# Mutations in a minibinder against a TerB family tellurite resistance protein

The binder covers a largely helical surface of a TerB family tellurite resistance protein from Cytophagia, where hydrophobic side chains lie among polar and charged ones. The target sequence may represent one domain of the protein. All structures and outcomes here are model predictions, and none is an experimental measurement.

Target: MNTDPNLYIGLGSAVYALVKADGHLQSVESLRARMVLIEQPHGDLAMQSFILREHYDTAPEEAYTFALRCFVTNRKALSKNLKRNFVALMQRVAESDQQVSGKEVEFIERFRRDIQQL

Starting binder: NNLKELLKFVKEKIKNIESNLKTLLKSTKKLKKKGEDKEMVRIYKLIIKGLRKLLRKIFKLFAKYDEELEEMFEEFLEEEAEDEAEEEEDEED

This is the structural model for those sequences.
């Protein structure tokens, strides 16, 4: 109940959108993001969602919109604690790079705003 | 000793993946029944394929070393065939 797998499919897609927002996605950035995701409950699902988007070179906005739809569809399971944890996770992924870019900062603030309104 | 522990770990991982797979299959059927969110259904189906592919690789690596894993593999193949038959029956494309 607290760990609805569908939310983690959305999380994986959102993390992909974050790392793709800077432009092309390099192998080391992909690996770092996947290592953060695998630590989560249902990390296998989150990682498969991320890998799927990477495989199809999905546009970041498409992946982000899909993530929000996963959260909306499953909003009853999306507690305030989970919202905070997802934002913190996005921050961890951004910090795994050498420098957090301005685009990543703006993206995470957008994510925080959008997920809090659910 | 080390092999026993590895096989125990592998069995636990398989069970976790199978649990997620079953949940996703249920979620996909629910979404298809409502007739909305075709993109979500499409993505879920692709993730299900990925999970089945992962399970098949794990079984191919380990099943010959453990009778229980061989039984789990046979069950996996039967369930996969049943699920695919249901999916084909429901699809128009």
């Amino acid at each position: 109940m607290n760990t609805d797998p569908n939310l983690y499919i959305g999380l994986g897609s959102a993390v992909y959108a974050l790392v793709k927002a800077d432009g092309h996605l390099q192998s080391v950035e992909s690996l770092r993001a996947r290592m953060v995701l695998i630590e989560q409950p249902h990390g296998d699902l989150a990682m498969q969602s991320f890998i799927l988007r990477e495989h199809y070179d999905t546009a970041p906005e498409e992946a982000y919109t899909f993530a929000l739809r996963c959260f909306v569809t499953n909003r009853k399971a999306l507690s305030k604690n989970l919202k905070r944890n997802f934002v913190a996770l996005m921050q961890r992924v951004a910090e795994s790079d050498q420098q957090v870019s301005g685009k990543e900062v703006e993206f995470i603030e957008r994510f925080r705003r959008d997920i809090q309104q659910l | 000793n080390n092999l026993k522990e590895l096989l125990k770990f592998v069995k636990e991982k398989i069970k976790n993946i199978e649990s997620n797979l079953k949940t996703l299959l249920k979620s996909t059927k629910k979404l298809k029944k409502k007739g909305e969110d075709k993109e979500m259904v499409r993505i879920y189906k692709l993730i299900i394929k990925g999970l089945r592919k992962l399970l098949r690789k794990i079984f191919k690596l380990f099943a010959k070393y453990d009778e229980e894993l061989e039984e789990m593999f046979e069950e996996f193949l039967e369930e996969e065939a049943e699920d695919e038959a249901e999916e084909e029956e429901d699809e128009e494309d």

The 93-residue binder meets this surface with its first two helices and the loop between them. Helix 1 lies by target Pro5, Asn6, Ile9, His42, Asp44 and Leu45, while helix 2 reaches Ile9, Leu52, Arg53, Phe66 and Cys70, among others. All mutations are in the binder, and each round is compared with the parent, the best design up to that point.

## Round 1: L6I + L46K

Binder Leu6 has no lasting target contact, and Leu46 rests on target Leu52. Computed binding is essentially unchanged, so the parent stays. Ile6 also makes no lasting contact. Lys46 keeps Leu52 and adds packing and a hydrogen bond with target Tyr56, its long aliphatic stem probably standing in for leucine.

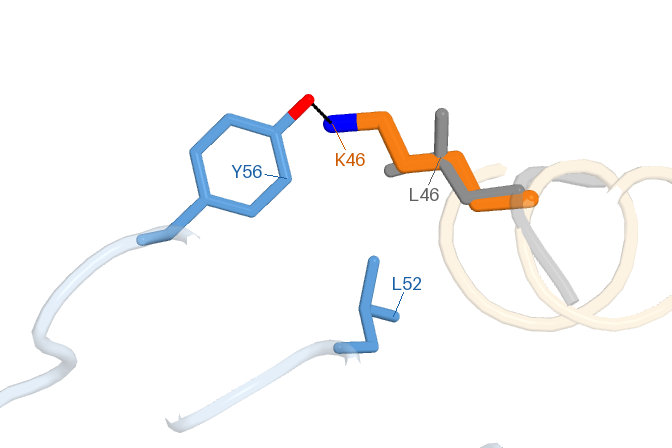
L46K beside target Leu52 and Tyr56, with the old side chain gray, the new one orange and target residues blue. Throughout, dashed lines are the polar contacts of just the one model drawn; the description keeps to bonds found in a majority of the models.

## Round 2: I43L + I47L

In helix 2, Ile43 packs against target Leu52, Arg53 and Phe66, and Ile47 against Ile9 and Ser49. Computed binding goes down sharply, and the pair is discarded. The variant cannot be placed reliably on the target. Leucine matches isoleucine in size but branches farther from the backbone, suggesting that shape matters at one or both positions.

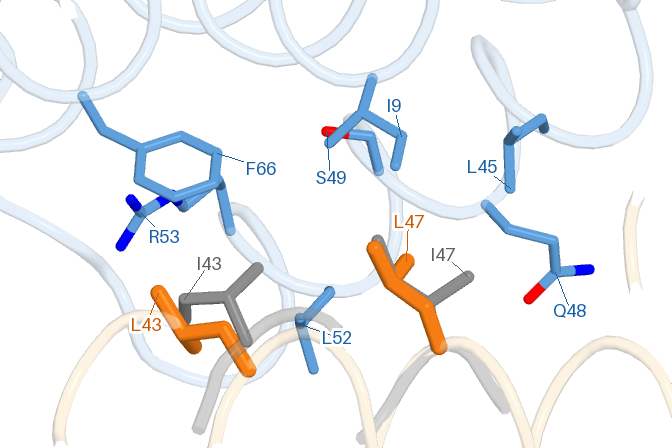
I43L + I47L with target Ile9, Ser49, Leu52, Arg53 and Phe66.

## Round 3: E39D + M40V

Binder Glu39 sits near the similarly charged target Glu62, while Met40 lies across Phe66, Cys70 and Thr73. Computed binding goes down, leaving the parent in place. Asp39 forms a salt bridge with target Arg69, but Val40 reaches only Phe66, and binder Ile43 loses Arg53. The lost packing may outweigh the better charge pairing.

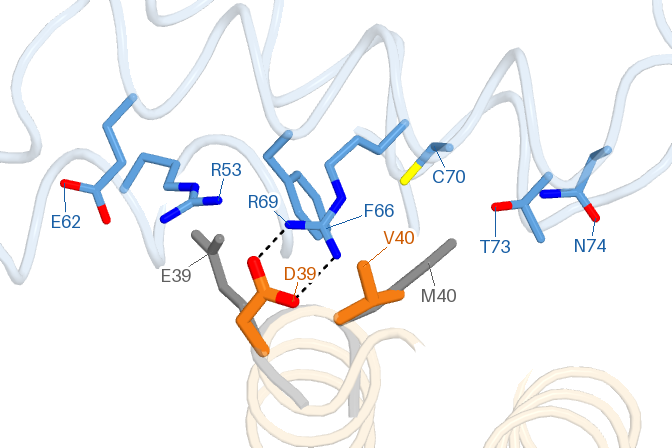
E39D + M40V near target Glu62, Phe66, Arg69, Cys70 and Thr73.

## Round 4: D37M + R42K

Asp37, in the binder's loop, forms a salt bridge with target Arg69, and binder Arg42 lies close to another positive residue, target Arg53. The variant is dropped after a large fall in computed binding. Its pose is uncertain. Methionine cannot make the salt bridge and lysine retains the positive charge, though their effects are not separated.

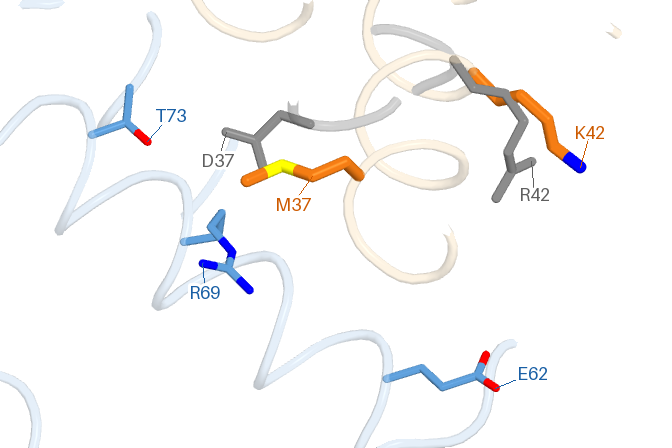
D37M + R42K with target Glu62, Arg69 and Thr73.

## Round 5: S27D + L51Y

Binder Ser27 hydrogen-bonds to target Asn6, and Leu51 only grazes Asp44, Leu45 and Gln48. With both replaced, computed binding goes down, and neither is kept. Asp27 preserves the Asn6 bond, while Tyr51 packs on the residues leucine grazed and hydrogen-bonds to Asp44. Binder Thr23 loses target Pro5, but the contacts do not clearly explain the decline.

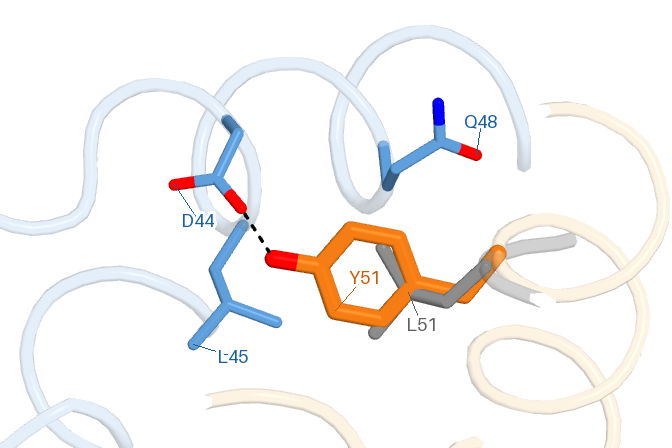
L51Y beside target Asp44, Leu45 and Gln48.

## Round 6: I58L

Ile58, in binder helix 2, has no persistent contact with the target. Computed binding holds level, and the parent is retained. Leu58 is likewise out of contact, as expected for a conservative swap away from the interface.

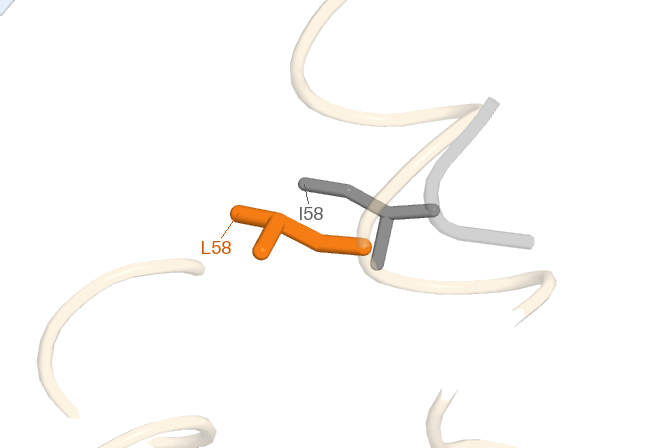
I58L, with no target residue near enough to be drawn.

## Round 7: N20D

Asn20, in binder helix 1, hydrogen-bonds to target His42 and Asp44 and packs on Leu45. Computed binding goes up by a large margin, and this variant becomes the parent.

Asp20 keeps the His42 hydrogen bond and the Leu45 contact, adds packing on His42, and no longer bonds to Asp44. Target Asp44 instead gains a salt bridge from binder Lys13 and packing from Ile17, while binder Met40 picks up target Arg69. A carboxylate is a strong hydrogen-bond acceptor, so it plausibly suits the histidine better than an amide does and leaves Asp44 free for a positive partner.

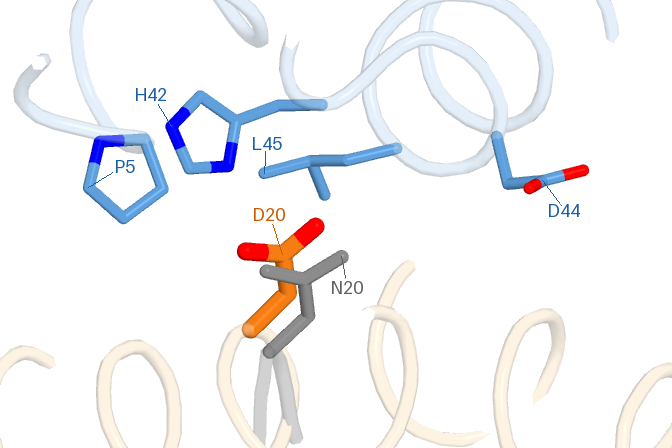
N20D among target Pro5, His42, Asp44 and Leu45.

## Round 8: D37Y + E39R

Binder Asp37 packs on and forms a salt bridge with target Arg69, and Glu39 remains near Glu62. A steep drop in computed binding rules the pair out. No dependable pose emerges. Arg39 could in principle pair with Glu62, but the mutations strip two acids from the vicinity of Arg69 and add a positive charge, which may be unfavorable.

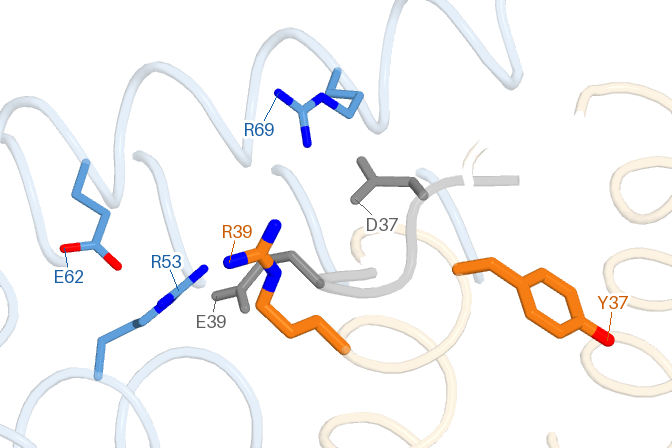
D37Y + E39R, overlaid on the parent's pose, with target Arg53, Glu62 and Arg69.

## Round 9: L24N + M40W

Binder Leu24 contacts target Ile9 and Leu45, and Met40 contacts Phe66, Arg69 and Cys70. Computed binding goes down heavily, so the parent stands. The model finds no convincing placement. Asparagine puts a polar amide against hydrophobic residues, and tryptophan may be too bulky where flexible methionine fits; either could be responsible.

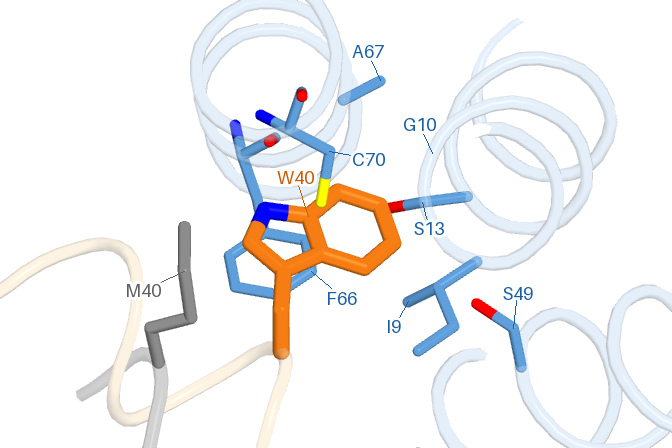
M40W, overlaid on the parent's pose, near target Ile9, Ser49, Phe66 and Cys70.

## Round 10: E92A

Glu92, at the end of binder helix 3, makes no regular target contact. There is no appreciable change in computed binding, and the mutation is left behind. Ala92 makes none either, so this distant charge appears to matter little.

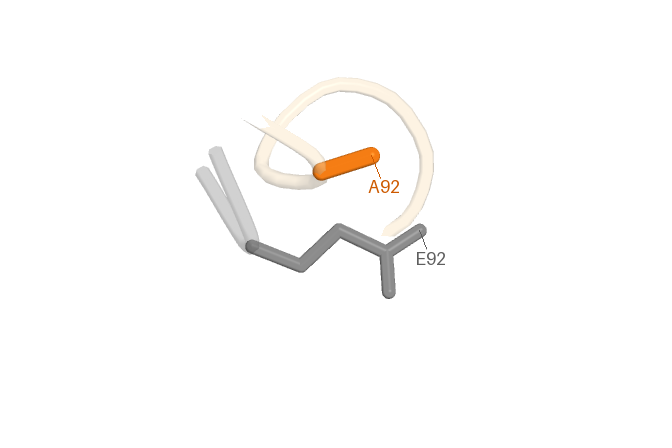
E92A, with the parent overlaid on the new pose and no target residue close enough to draw.

## Round 11: L46K + I47V

Binder Leu46 touches target Leu52, and Ile47 touches Ile9 and Ser49. Computed binding stays about where it was, as does the choice of parent. Lys46 again keeps Leu52 and bonds to Tyr56. The shorter Val47 only brushes target Leu45, Gln48, Ser49 and Leu52, and binder Asp37 loses its packing on Arg69. Both mutations may be mild, or their effects may cancel.

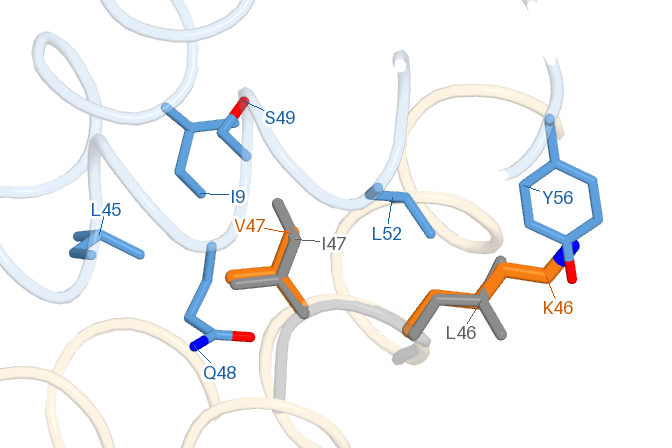
L46K + I47V with target Ile9, Ser49, Leu52 and Tyr56.

## Round 12: K13R + L54A

Both binder residues meet target Asp44, Lys13 through a salt bridge and Leu54 through packing. The pair leaves computed binding flat and is not adopted. Arg13 maintains the bridge, while Ala54 just skims target Gln48. Either positive side chain seems to serve, and the leucine contact looks dispensable in this combination.

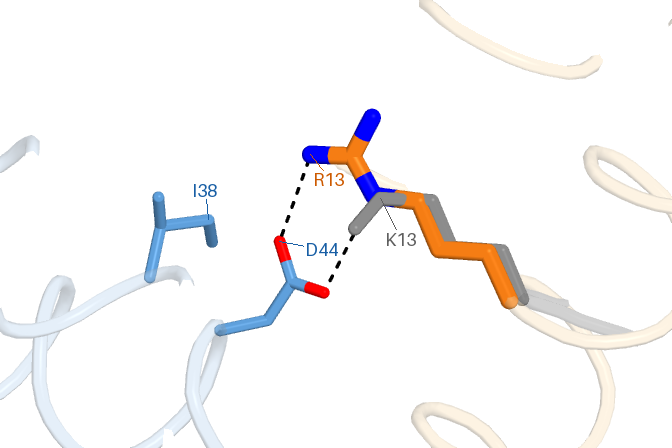
K13R near target Ile38 and Asp44.

## Round 13: L46D + I47Y

Binder Leu46 lies on target Leu52, with Ile47 against Ile9 and Ser49. Computed binding goes far down, and the parent is kept. The variant has no trustworthy pose. Aspartate lacks the aliphatic length that leucine and lysine offer Leu52, and tyrosine may crowd a site that accepts isoleucine or valine.

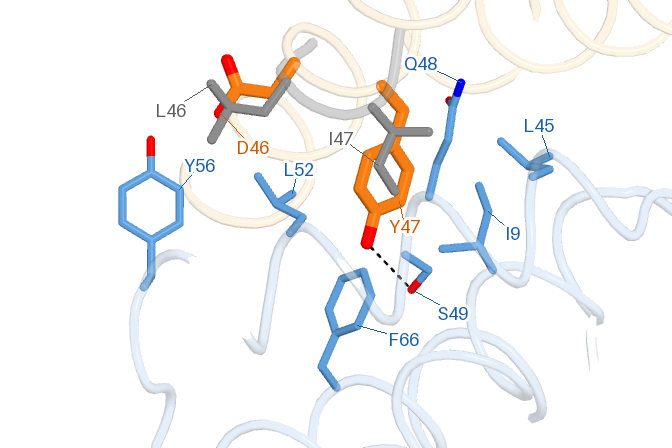
L46D + I47Y with target Ile9, Ser49, Leu52 and Tyr56.

## Round 14: N16A + D20R

Binder Asn16 has no stable target contact, whereas Asp20 hydrogen-bonds to His42 and packs on His42 and Leu45. The loss in computed binding is large, and both mutations are rejected. No pose is predicted with confidence. A long, positive arginine cannot replace the acceptor facing His42, which would fit round 7, although N16A is not tested separately.

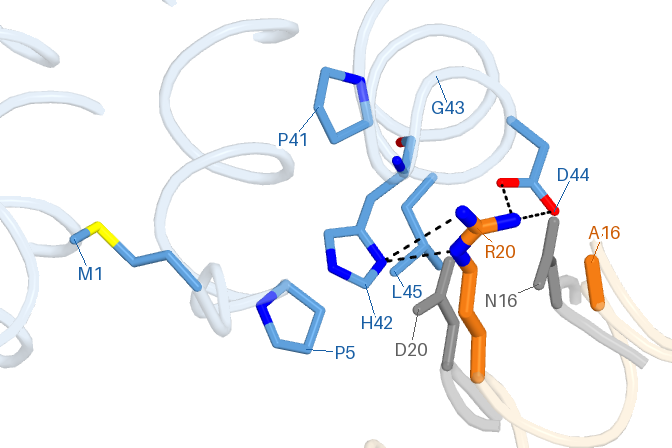
N16A + D20R near target Pro5, His42, Asp44 and Leu45.

## Round 15: I47V + G50R

Binder Ile47 packs on target Ile9 and Ser49, and Gly50 is only marginally in touch with Gln48. Computed binding goes up, and both mutations pass into the new parent.

Val47 retains Ile9. Arg50 hydrogen-bonds to target Gln48 and packs along Gln48, Ile51 and Leu52, while binder Tyr44 regains packing on Phe66. Arginine can cover surface that glycine leaves bare and also favors a helix more. These are plausible contributions, but neither mutation is tested alone, so the gain belongs to the pair.

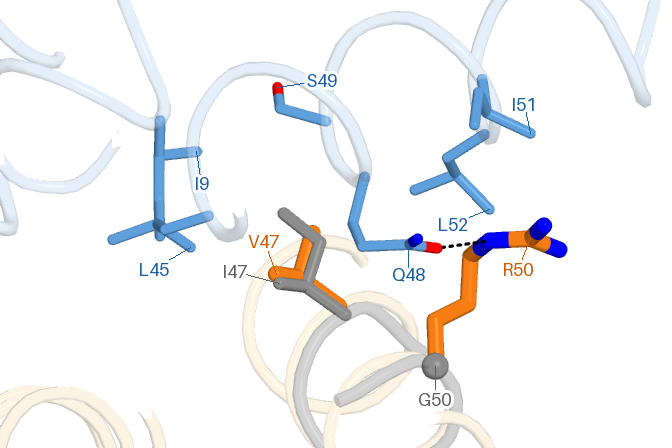
I47V + G50R with target Ile9, Gln48, Ile51 and Leu52.

## Round 16: Y44N

Binder Tyr44 hydrogen-bonds to target Asn6 and packs on Asn6, Ile9 and Phe66. Computed binding scarcely moves, and the parent keeps its tyrosine. Asn44 preserves only the hydrogen bond. In helix 1, Lys13 loses its salt bridge, Ser27 loses Asn6, Leu24 trades target Leu45 for Pro5, and Asp20 approaches the like-charged target Asp44. The contacts do not explain why this costs so little.

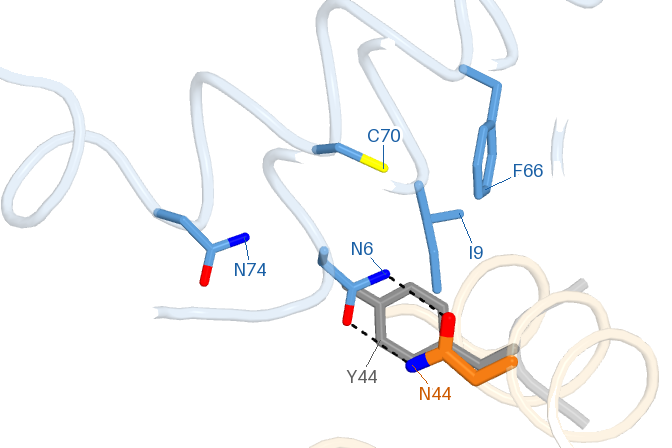
Y44N beside target Asn6, Ile9 and Phe66.

## Round 17: L31D + I43F

Binder Leu31 has no consistent target contact, and Ile43 sits against Leu52, Arg53 and Phe66. Computed binding goes down markedly, so neither mutation is carried forward. Asp31 stays out of contact, while Phe43 packs on target Ile9, Ser49, Leu52 and Phe66. The pose shifts, and binder Asp20 loses His42 and Leu45. The larger ring may displace the binder, or Asp31 may disturb the binder's own packing.

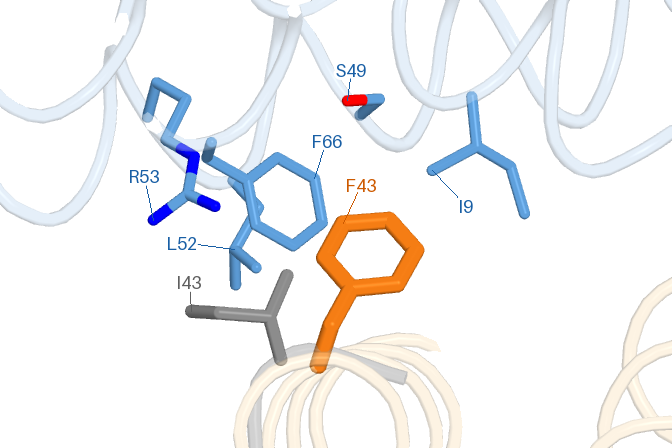
I43F among target Ile9, Ser49, Leu52, Arg53 and Phe66.

## The final design

The best design is the round 15 variant, carrying N20D + I47V + G50R. Its computed binding is far above that of the starting binder, and its interface is predicted with confidence.

Final binder: NNLKELLKFVKEKIKNIESDLKTLLKSTKKLKKKGEDKEMVRIYKLVIKRLRKLLRKIFKLFAKYDEELEEMFEEFLEEEAEDEAEEEEDEED

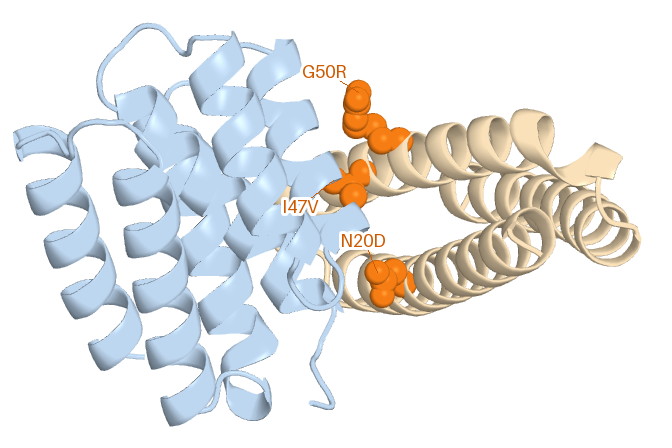
The final complex, with the target pale blue, the binder pale orange and the side chains that differ from the start as orange spheres.

## What the predictions favor on this surface

The clearest preference is for aspartate at binder position 20, facing target His42, with a positive side chain at position 13 available to target Asp44. The predictions also favor arginine at 50, lying along target Gln48, Ile51 and Leu52, together with valine at 47. An acid at 37 pairs with target Arg69, and both variants that remove it fare much worse, though each carries another mutation.

The hydrophobic center appears to need well-fitted side chains: Leu24 on target Ile9 and Leu45, Met40 on Phe66 and Cys70, Ile43 on Leu52 and Phe66, and isoleucine or valine at 47 on Ile9. Position 46 accepts leucine or lysine over target Leu52, and position 44 accepts tyrosine or asparagine bonding to target Asn6. Mutations at 6, 58 and 92, away from the interface, bring no predicted benefit.

On the evidence of paired mutations, the predictions disfavor arginine at 20, aromatic rings at 40, 43 or 47, valine at 40, leucine at both 43 and 47, and short polar residues at 24 or 46. Added contacts, such as those of Lys46 or Tyr51, do not by themselves ensure stronger computed binding.